# A minibinder for nicotinic acid mononucleotide adenyltransferase

The target was nicotinic acid mononucleotide adenyltransferase from Flavobacteriales, possibly a single domain of it.

Target sequence: MKNIIFVFVFLVASYSFSQDNLKKVTTVEKGDLIEATYYSANGSIEQQGTFNKEGKLHGLWVGYNAEGEKVTSGNYENGKKVGKWLFWNDDTLKEVNYENSQISSVVEKDKNSKIVY

Starting binder: SDEEEVQEVLKIIRAMLIKQIAQIQGILTQLEEKEEEEEEEESPEEKELARILKIILEILQTLLKIVQAQQ

Folding the sequences together gives this model.
């Protein structure tokens, strides 16, 4: 009982502080995952993904620019980036591969390059 | 009952923890993307903020674990 009251008081104080300085986000629980959607100041979706039940980044995460175009995409496992991550910047696509939470390779391409035969 | 009241309070606390974790992680993600994508190097102030937020995030995740163990 006393430990629960202490946790509640701490959370109320922390929550009040966070309301003034943090990003607008909504969370929805779906099974063992928590879906999170982050909104920009204009109300468009800025980022979307999931957390595991421990509150760590997990699953597919996608980020968007103000025009609604993807600018980041990749997976987390237990708070760590895993596998192939994609970053779109102007005319380029950067592919970053993660192994054991470390970058294993980086490849950069023109975003709209085509080979015409 | 008292146990049912405790479980209702735990649900509320858990929901608040989840929201706070998501909010703090959103800031950390933007700071990390700024550094990794070479958009701009983090200032000393931003580096200190990231350090503090990582500590708070770990505390909140630990509290979430504790709350879930009481359910």
């Amino acid at each position: 009982m006393k430990n629960i009251i202490f946790v509640f008081v701490f959370l109320v104080a922390s929550y009040s502080f966070s309301q003034d300085n943090l990003k607008k986000v909504t969370t929805v629980e779906k099974g063992d995952l928590i879906e999170a959607t982050y909104y920009s100041a204009n109300g468009s979706i800025e980022q979307q993904g999931t957390f595991n039940k421990e509150g760590k980044l997990h699953g597919l995460w996608v980020g968007y620019n103000a025009e609604g175009e993807k600018v980041t995409s990749g997976n987390y496992e237990n708070g760590k980036k895993v596998g192939k991550w994609l970053f779109w910047n102007d005319d380029t696509l950067k592919e970053v591969n993660y192994e054991n939470s470390q970058i294993s390779s980086v490849v950069e391409k023109d975003k709209n390059s085509k080979i015409v035969y | 009952s008292d146990e049912e009241e405790v479980q209702e309070v735990l649900k509320i606390i858990r929901a608040m923890l989840i929201k706070q974790i998501a909010q703090i992680q959103g800031i950390l993600t933007q700071l990390e993307e700024k550094e990794e994508e070479e958009e701009e190097e983090e200032s000393p102030e931003e580096k200190e903020l990231a350090r503090i937020l990582k500590i708070i995030l770990e505390i909140l995740q630990t509290l979430l674990k504790i709350v879930q163990a009481q359910q």

All structures and effects described here were computed from models of the interface, not measured.

## The target's N-terminal segment and nearby strands

The first mutant changed binder Arg14 to His, Leu17 to Tyr and Gln61 to Trp. Arg14 had formed a salt bridge with target Glu29, Leu17 had rested on target Leu11, and Gln61 had hydrogen-bonded to the backbone of target Gly55. Predicted affinity was essentially unchanged, so the starting design remained the running best. His14 hydrogen-bonded to the backbone of target Lys53 instead, while the larger aromatics kept their partners and added target Val7 and Lys56. Gains and losses may have cancelled.

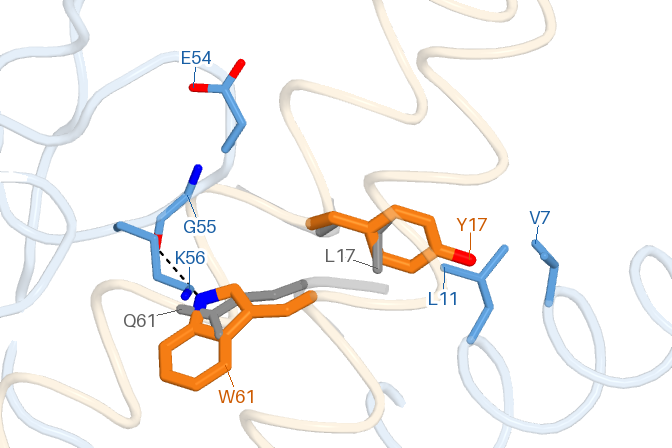
Gln61 to Trp and Leu17 to Tyr near target Val7, Leu11, Gly55 and Lys56, with old side chains gray, new ones orange and target residues blue. Only one of the repeated predictions is pictured each time, with dashes for its possible hydrogen bonds; a bond that most other predictions lack is treated as absent in the text.

Mutant 2 changed binder Gln20 to Tyr and Gln23 to Ser. Gln20 had touched target Tyr15 and hydrogen-bonded to the Leu11 backbone; Gln23 had lain against target Leu22 and Val25. The calculation had no preference. Tyr20 found no stable partner and Ser23 only grazed the target, suggesting that the glutamines contributed little.

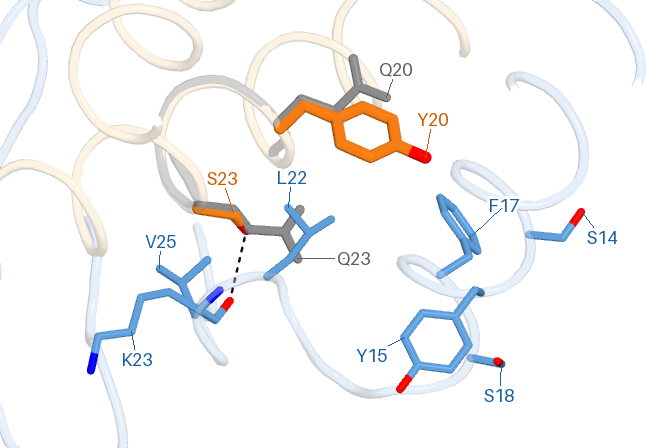
Gln20 to Tyr and Gln23 to Ser near target Tyr15, Leu22 and Val25.

Mutant 3 paired Gln23 to Ser with Leu60 to Trp, where the leucine had brushed target Phe10. Predicted affinity held steady. The binder shifted, and Ser23 touched target Leu22 and hydrogen-bonded to the Lys23 backbone. Trp60 made no lasting contact, so its extra surface apparently went unused.

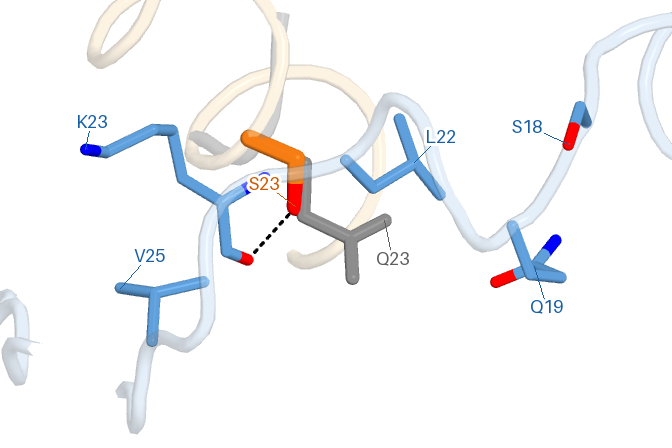
Gln23 to Ser near target Leu22, Lys23 and Val25.

In mutant 4, binder Leu17 went to Ile, Ile27 to Met and Leu63 to Tyr. The originals had contacted target Leu11, Leu22 and Phe10, respectively. This set was neither favored nor disfavored by the calculation. Ile17 kept target Leu11, Met27 scarcely reached Leu22, and Tyr63 moved to Val7. These hydrophobic contacts seemed to demand no exact shape.

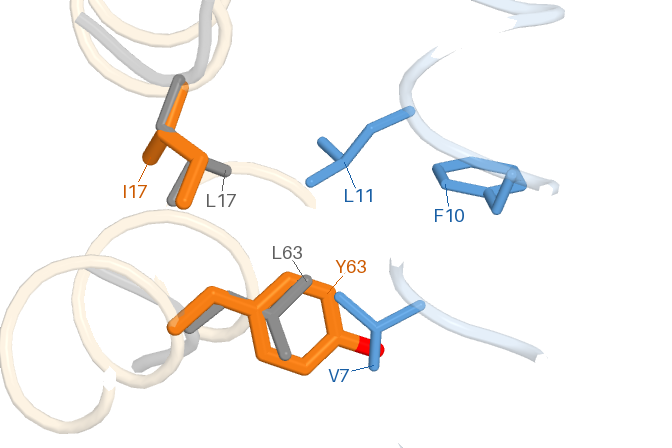
Leu63 to Tyr and Leu17 to Ile near target Val7, Phe10 and Leu11.

Mutant 5 changed binder Ile18 to Val, Ala22 to Lys and Glu37 to Asp. Ile18 had touched target Thr27 and Ile34, and Glu37 target Phe87. Ala22 had nestled against target Val25 and Phe51, its backbone hydrogen-bonded to Tyr38. Predicted affinity was far lower, and the binder could not be placed reliably. A long, charged lysine in alanine's snug hydrophobic site was a plausible cause, though it was not tested alone.

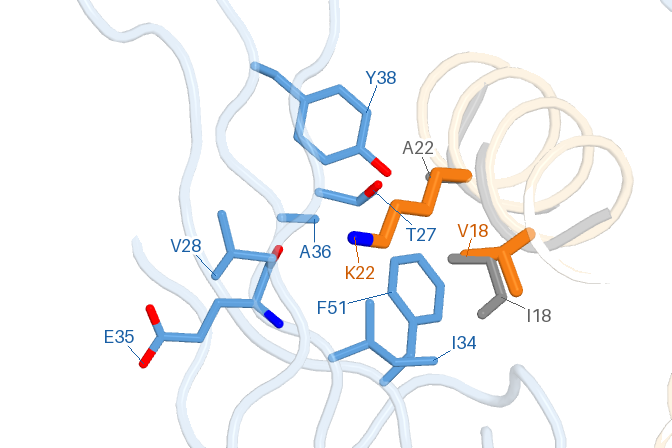
Ala22 to Lys and Ile18 to Val, overlaid on the earlier pose, near target Thr27, Ile34, Tyr38 and Phe51.

Mutant 6 changed binder Arg14 to Tyr and Met16 to Val, replacing the partner of target Glu29 and a side chain lying on target Leu11 and Tyr15. Little happened to predicted affinity. In a shifted pose, Tyr14 hydrogen-bonded to the backbone of target Lys53, and Val16 lost contact. The salt bridge again looked replaceable.

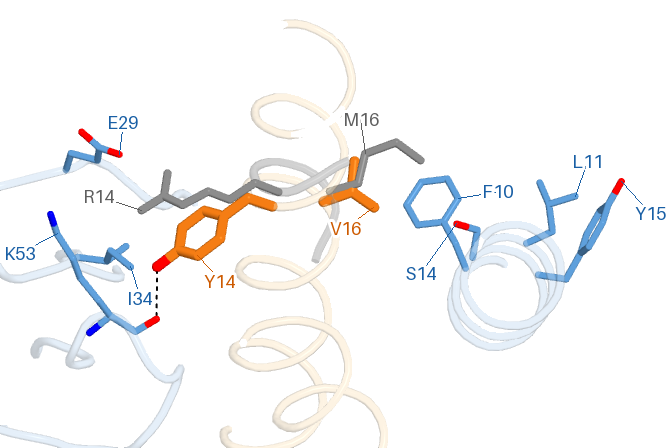
Met16 to Val and Arg14 to Tyr near target Leu11, Tyr15, Glu29 and Lys53.

## The binder's second helix and the target's loops

Mutant 7 changed binder Leu10 to His, Leu60 to Trp and Leu64 to Ile. Leu10 had lacked a steady partner, Leu60 had grazed target Phe10, and Leu64 had skimmed target Lys53, Glu54 and Gly55. The calculation strongly disfavored it and gave no trustworthy pose. Such faint contacts did not explain the loss. Since Trp60 had been tolerated earlier, the other substitutions, or the combination, may have disturbed packing between the binder's helices.

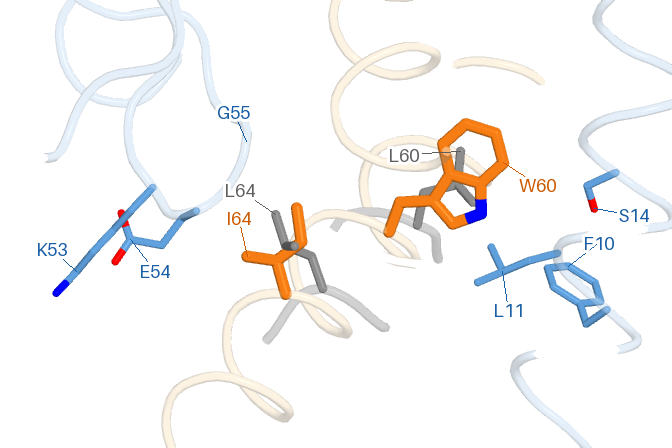
Leu60 to Trp and Leu64 to Ile, overlaid on the earlier pose, near target Phe10, Lys53, Glu54 and Gly55.

In mutant 8, binder Leu17 went to Phe, Glu36 to Asp and Gln61 to Asp. Their partners had been target Leu11, Lys81 (a salt bridge) and Gly55, respectively. Predicted affinity was much lower, with no dependable pose. Position 17 had already accepted an aromatic, so the aspartates were likelier causes. Asp61 could not donate a side-chain hydrogen bond and might have repelled target Glu54.

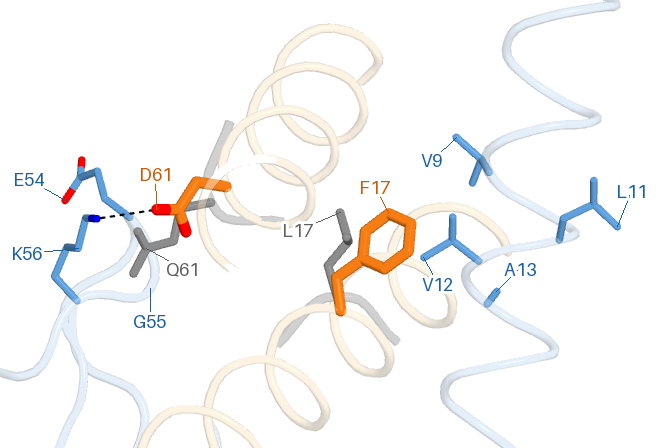
Gln61 to Asp and Leu17 to Phe near target Leu11, Glu54 and Gly55.

Mutant 9 changed binder Glu33 to Asn and Ile56 to Arg; neither original had held a steady target contact. Predicted affinity was higher, and this became the running best. Asn33 hydrogen-bonded to target Lys81 and lay against Phe87, while Arg56 just reached target Ser18. The binder shifted, gaining hydrogen bonds from Gly26 and Thr29 to target Gln47 and from Gln25 to the target Gly55 backbone, but losing Glu36's salt bridge. A short, neutral amide probably suited this mixed polar and aromatic surface, although the two substitutions were not separated.

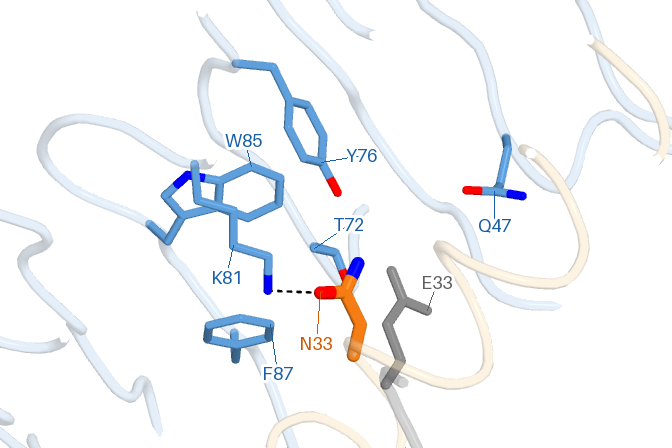
Glu33 to Asn near target Gln47, Lys81 and Phe87.

## The first helix along the target's strands

Mutant 10 changed binder Ile13 to Phe, Ala22 to Gly and Gln61 to Asn. Ile13 had touched target Phe8, Ala22 target Val25 and Phe51, and Gln61 the backbone of target Gly55. It was disfavored by the calculation. Phe13 met target Leu11, and Asn61 touched Gly55 without a hydrogen bond. Gly22 kept its backbone bond to target Tyr38 but lost its hydrophobic contacts. Removing that methyl group, which also stabilizes a helix, may have contributed.

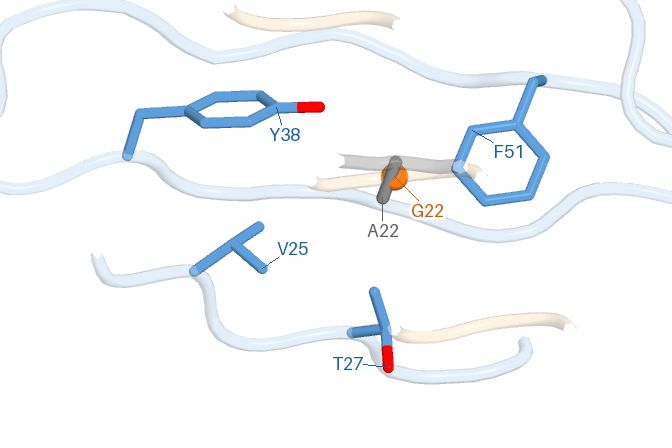
Ala22 to Gly near target Val25, Tyr38 and Phe51.

Mutant 11 changed binder Met16 to Ile, Lys19 to Leu and Arg51 to Lys. Met16 had touched target Val12, Lys19 target Val25, and Arg51 nothing consistently. Predicted affinity stayed level. Only Leu19 retained even a faint contact, with target Val25, suggesting that these positions were peripheral.

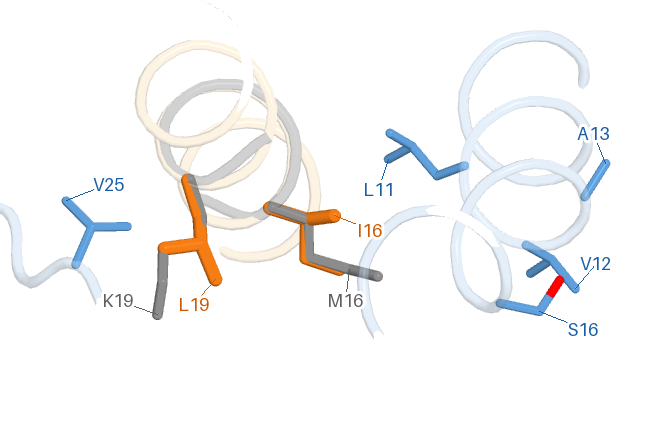
Met16 to Ile and Lys19 to Leu near target Val12 and Val25.

In mutant 12, binder Glu37 went to Ser and Glu39 to Val. Glu37 had hydrogen-bonded to target Thr72 and Asn89 and touched Phe87; Glu39 had sat near the like charge of target Glu108. The calculation rated it about equal to the running best. The pose moved, Ser37 kept only target Phe87, and Val39 had no stable partner. Relief of repulsion may have offset the lost bonds.

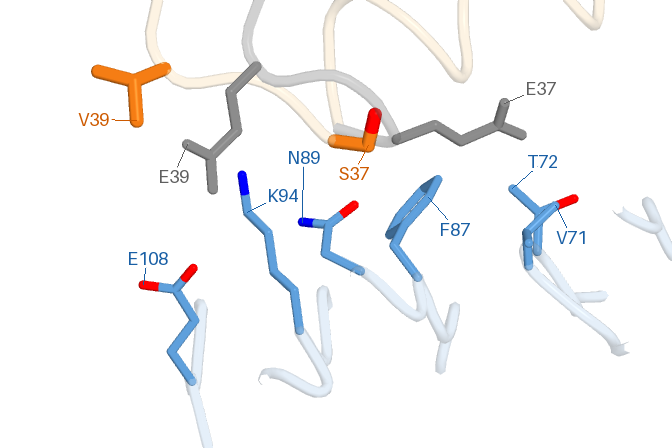
Glu37 to Ser and Glu39 to Val near target Thr72, Phe87, Asn89 and Glu108.

Mutant 13 changed binder Lys19 to Arg and Ala22 to Val. Both originals had touched target Val25, and Ala22 also Phe51. No clear change in predicted affinity followed. Arg19 lost contact, while Val22 added packing against target Thr27 and Tyr38 as binder Ile18 lost target Thr27. The site apparently had room for a slightly larger nonpolar group, without net benefit.

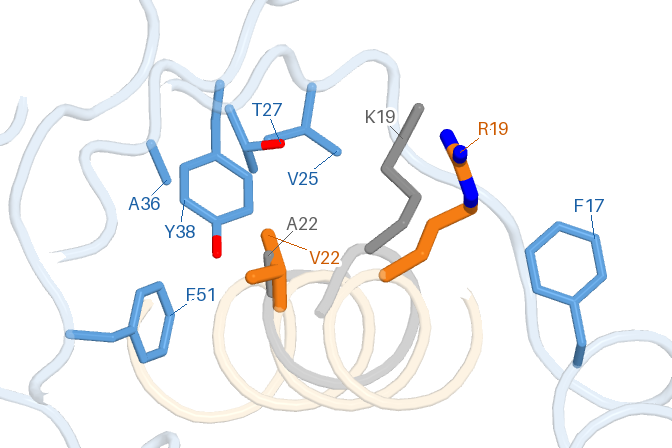
Ala22 to Val and Lys19 to Arg near target Val25, Thr27, Tyr38 and Phe51.

Mutant 14 changed binder Gln25 to Leu, Glu32 to Asp and Leu63 to Lys. Gln25 had lain on target Phe51 and Leu57 and hydrogen-bonded to the Gly55 backbone; Glu32 had touched target Lys81, and Leu63 target Leu11. The calculation favored it, making it the running best. Leu25 kept both hydrophobic partners, and binder Ile18 and Ile21 also closed onto target Phe51. Asp32 formed a salt bridge with target Lys81, while Lys63 had no steady contact. Better hydrophobic burial and the new charge pair could each have helped.

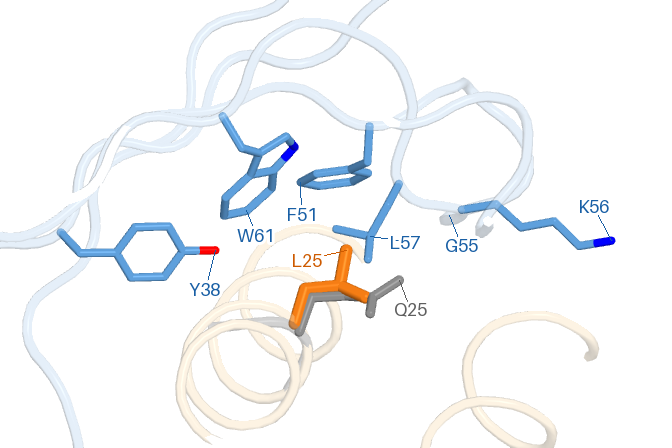
Gln25 to Leu near target Phe51, Gly55 and Leu57.

## The ends and flanks of the first helix

Mutant 15 changed binder Val6 to Ile, Gln30 to Lys and Glu37 to Gln. Val6 had lacked a partner, Gln30 had hydrogen-bonded to target Lys23 and Glu46, and Glu37 had engaged target Thr72 and Phe87. Predicted affinity was similar. Ile6 stayed free, Lys30 formed a salt bridge with target Glu46, and Gln37 touched target Val71 and Thr72. The new charge pair perhaps only repaid the lost hydrogen bonds.

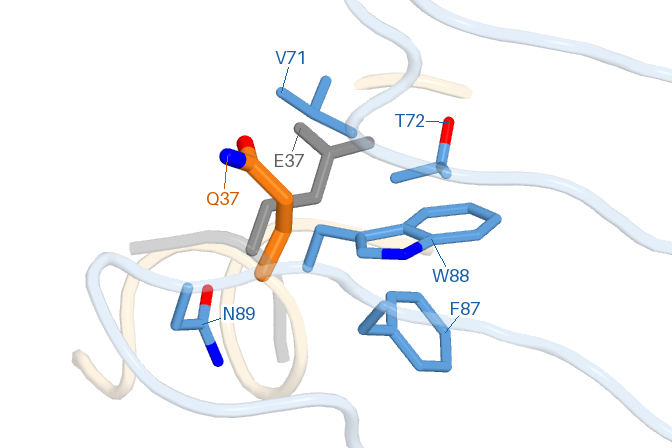
Glu37 to Gln near target Val71, Thr72 and Phe87.

In mutant 16, binder Glu36 went to Ala and Lys63 to Gln. Glu36 had touched target Phe87 and bonded through its backbone to Asn89; Lys63 had been unengaged. The calculation was indifferent. After a shift, Ala36 still touched target Phe87 and its backbone bonded to Lys94, while Gln63 met target Phe10. The carboxylate at position 36 appeared dispensable.

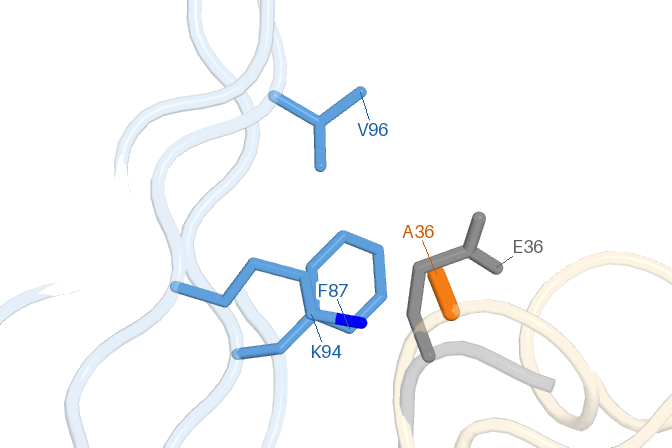
Glu36 to Ala near target Phe87, Lys94 and Val96.

Mutant 17 changed binder Glu3 to Asn, Glu37 to Ser and Arg56 to Tyr. Glu3 had been free, Glu37 had contacted target Thr72 and Phe87, and Arg56 had hydrogen-bonded to target Gln19. Predicted affinity hardly moved, though the pose did. Ser37 kept target Phe87 and gained a backbone bond to Asn89; Asn3 and Tyr56 had no lasting partners. The earlier gain therefore seemed not to require arginine at position 56.

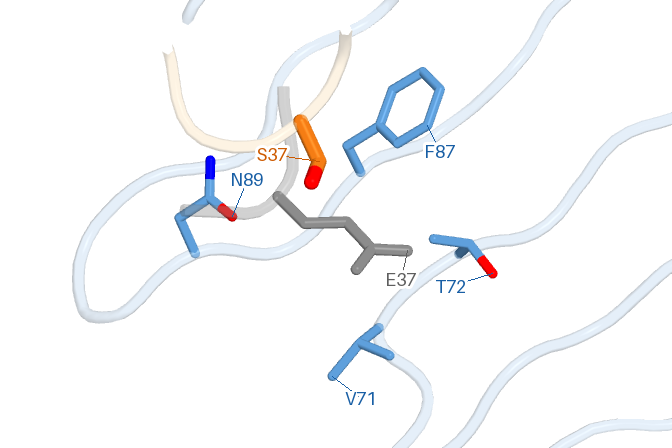
Glu37 to Ser near target Thr72, Phe87 and Asn89.

Mutant 18 changed binder Lys19 to Ala, Gln20 to Arg and Glu39 to Arg. Lys19 had grazed target Val25, while Gln20 and Glu39 had hydrogen-bonded to target Ser16 and Asn89, respectively. The calculation found no real difference. Ala19 lost contact and Arg20 only brushed target Ser16, but Arg39 gained a hydrogen bond to target Thr92 and a salt bridge with Glu108. These polar exchanges may have balanced out.

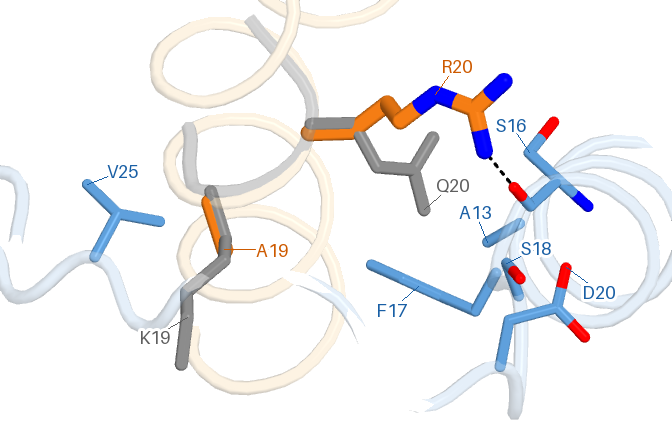
Gln20 to Arg and Lys19 to Ala near target Ser16, Phe17 and Val25.

## What the predictions favor

Mutant 14 was the overall best, with higher predicted affinity than the start and a confidently modelled interface. It carried Gln25 to Leu, Glu32 to Asp, Glu33 to Asn, Ile56 to Arg and Leu63 to Lys.

Final binder: SDEEEVQEVLKIIRAMLIKQIAQILGILTQLDNKEEEEEEEESPEEKELARILKIRLEILQTKLKIVQAQQ

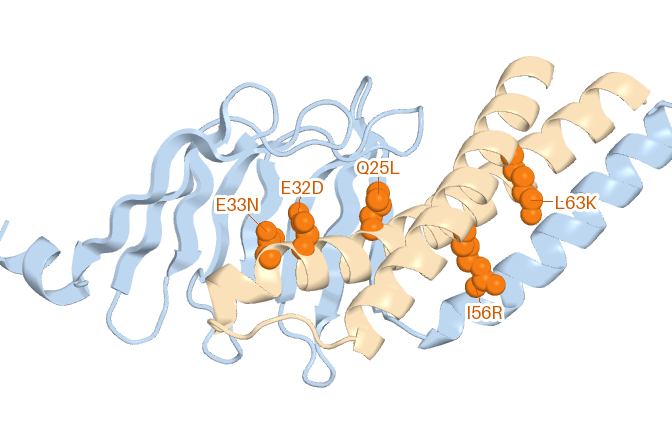
The final complex, with the target pale blue, the binder pale orange and side chains differing from the start as orange spheres.

The predictions favored a first helix with a nonpolar center: binder Ile18, Ile21, Ala22 and Leu25 around target Phe51, with Ala or Val at position 22. Farther along, they favored polar partners, with binder Thr29 and the Gly26 backbone bonding to target Gln47, and the short Asp32 and Asn33 engaging target Lys81. Binder Gln61 added a hydrogen bond to the target Gly55 backbone. Positions 14, 16, 19, 20 and 39 tolerated varied side chains.

The calculation disfavored mutants with Lys or Gly at binder position 22, Asp or Asn at 61, or combined replacement of Leu10, Leu60 and Leu64. Because substitutions always came in groups, these were combinations to avoid rather than proven single-residue effects.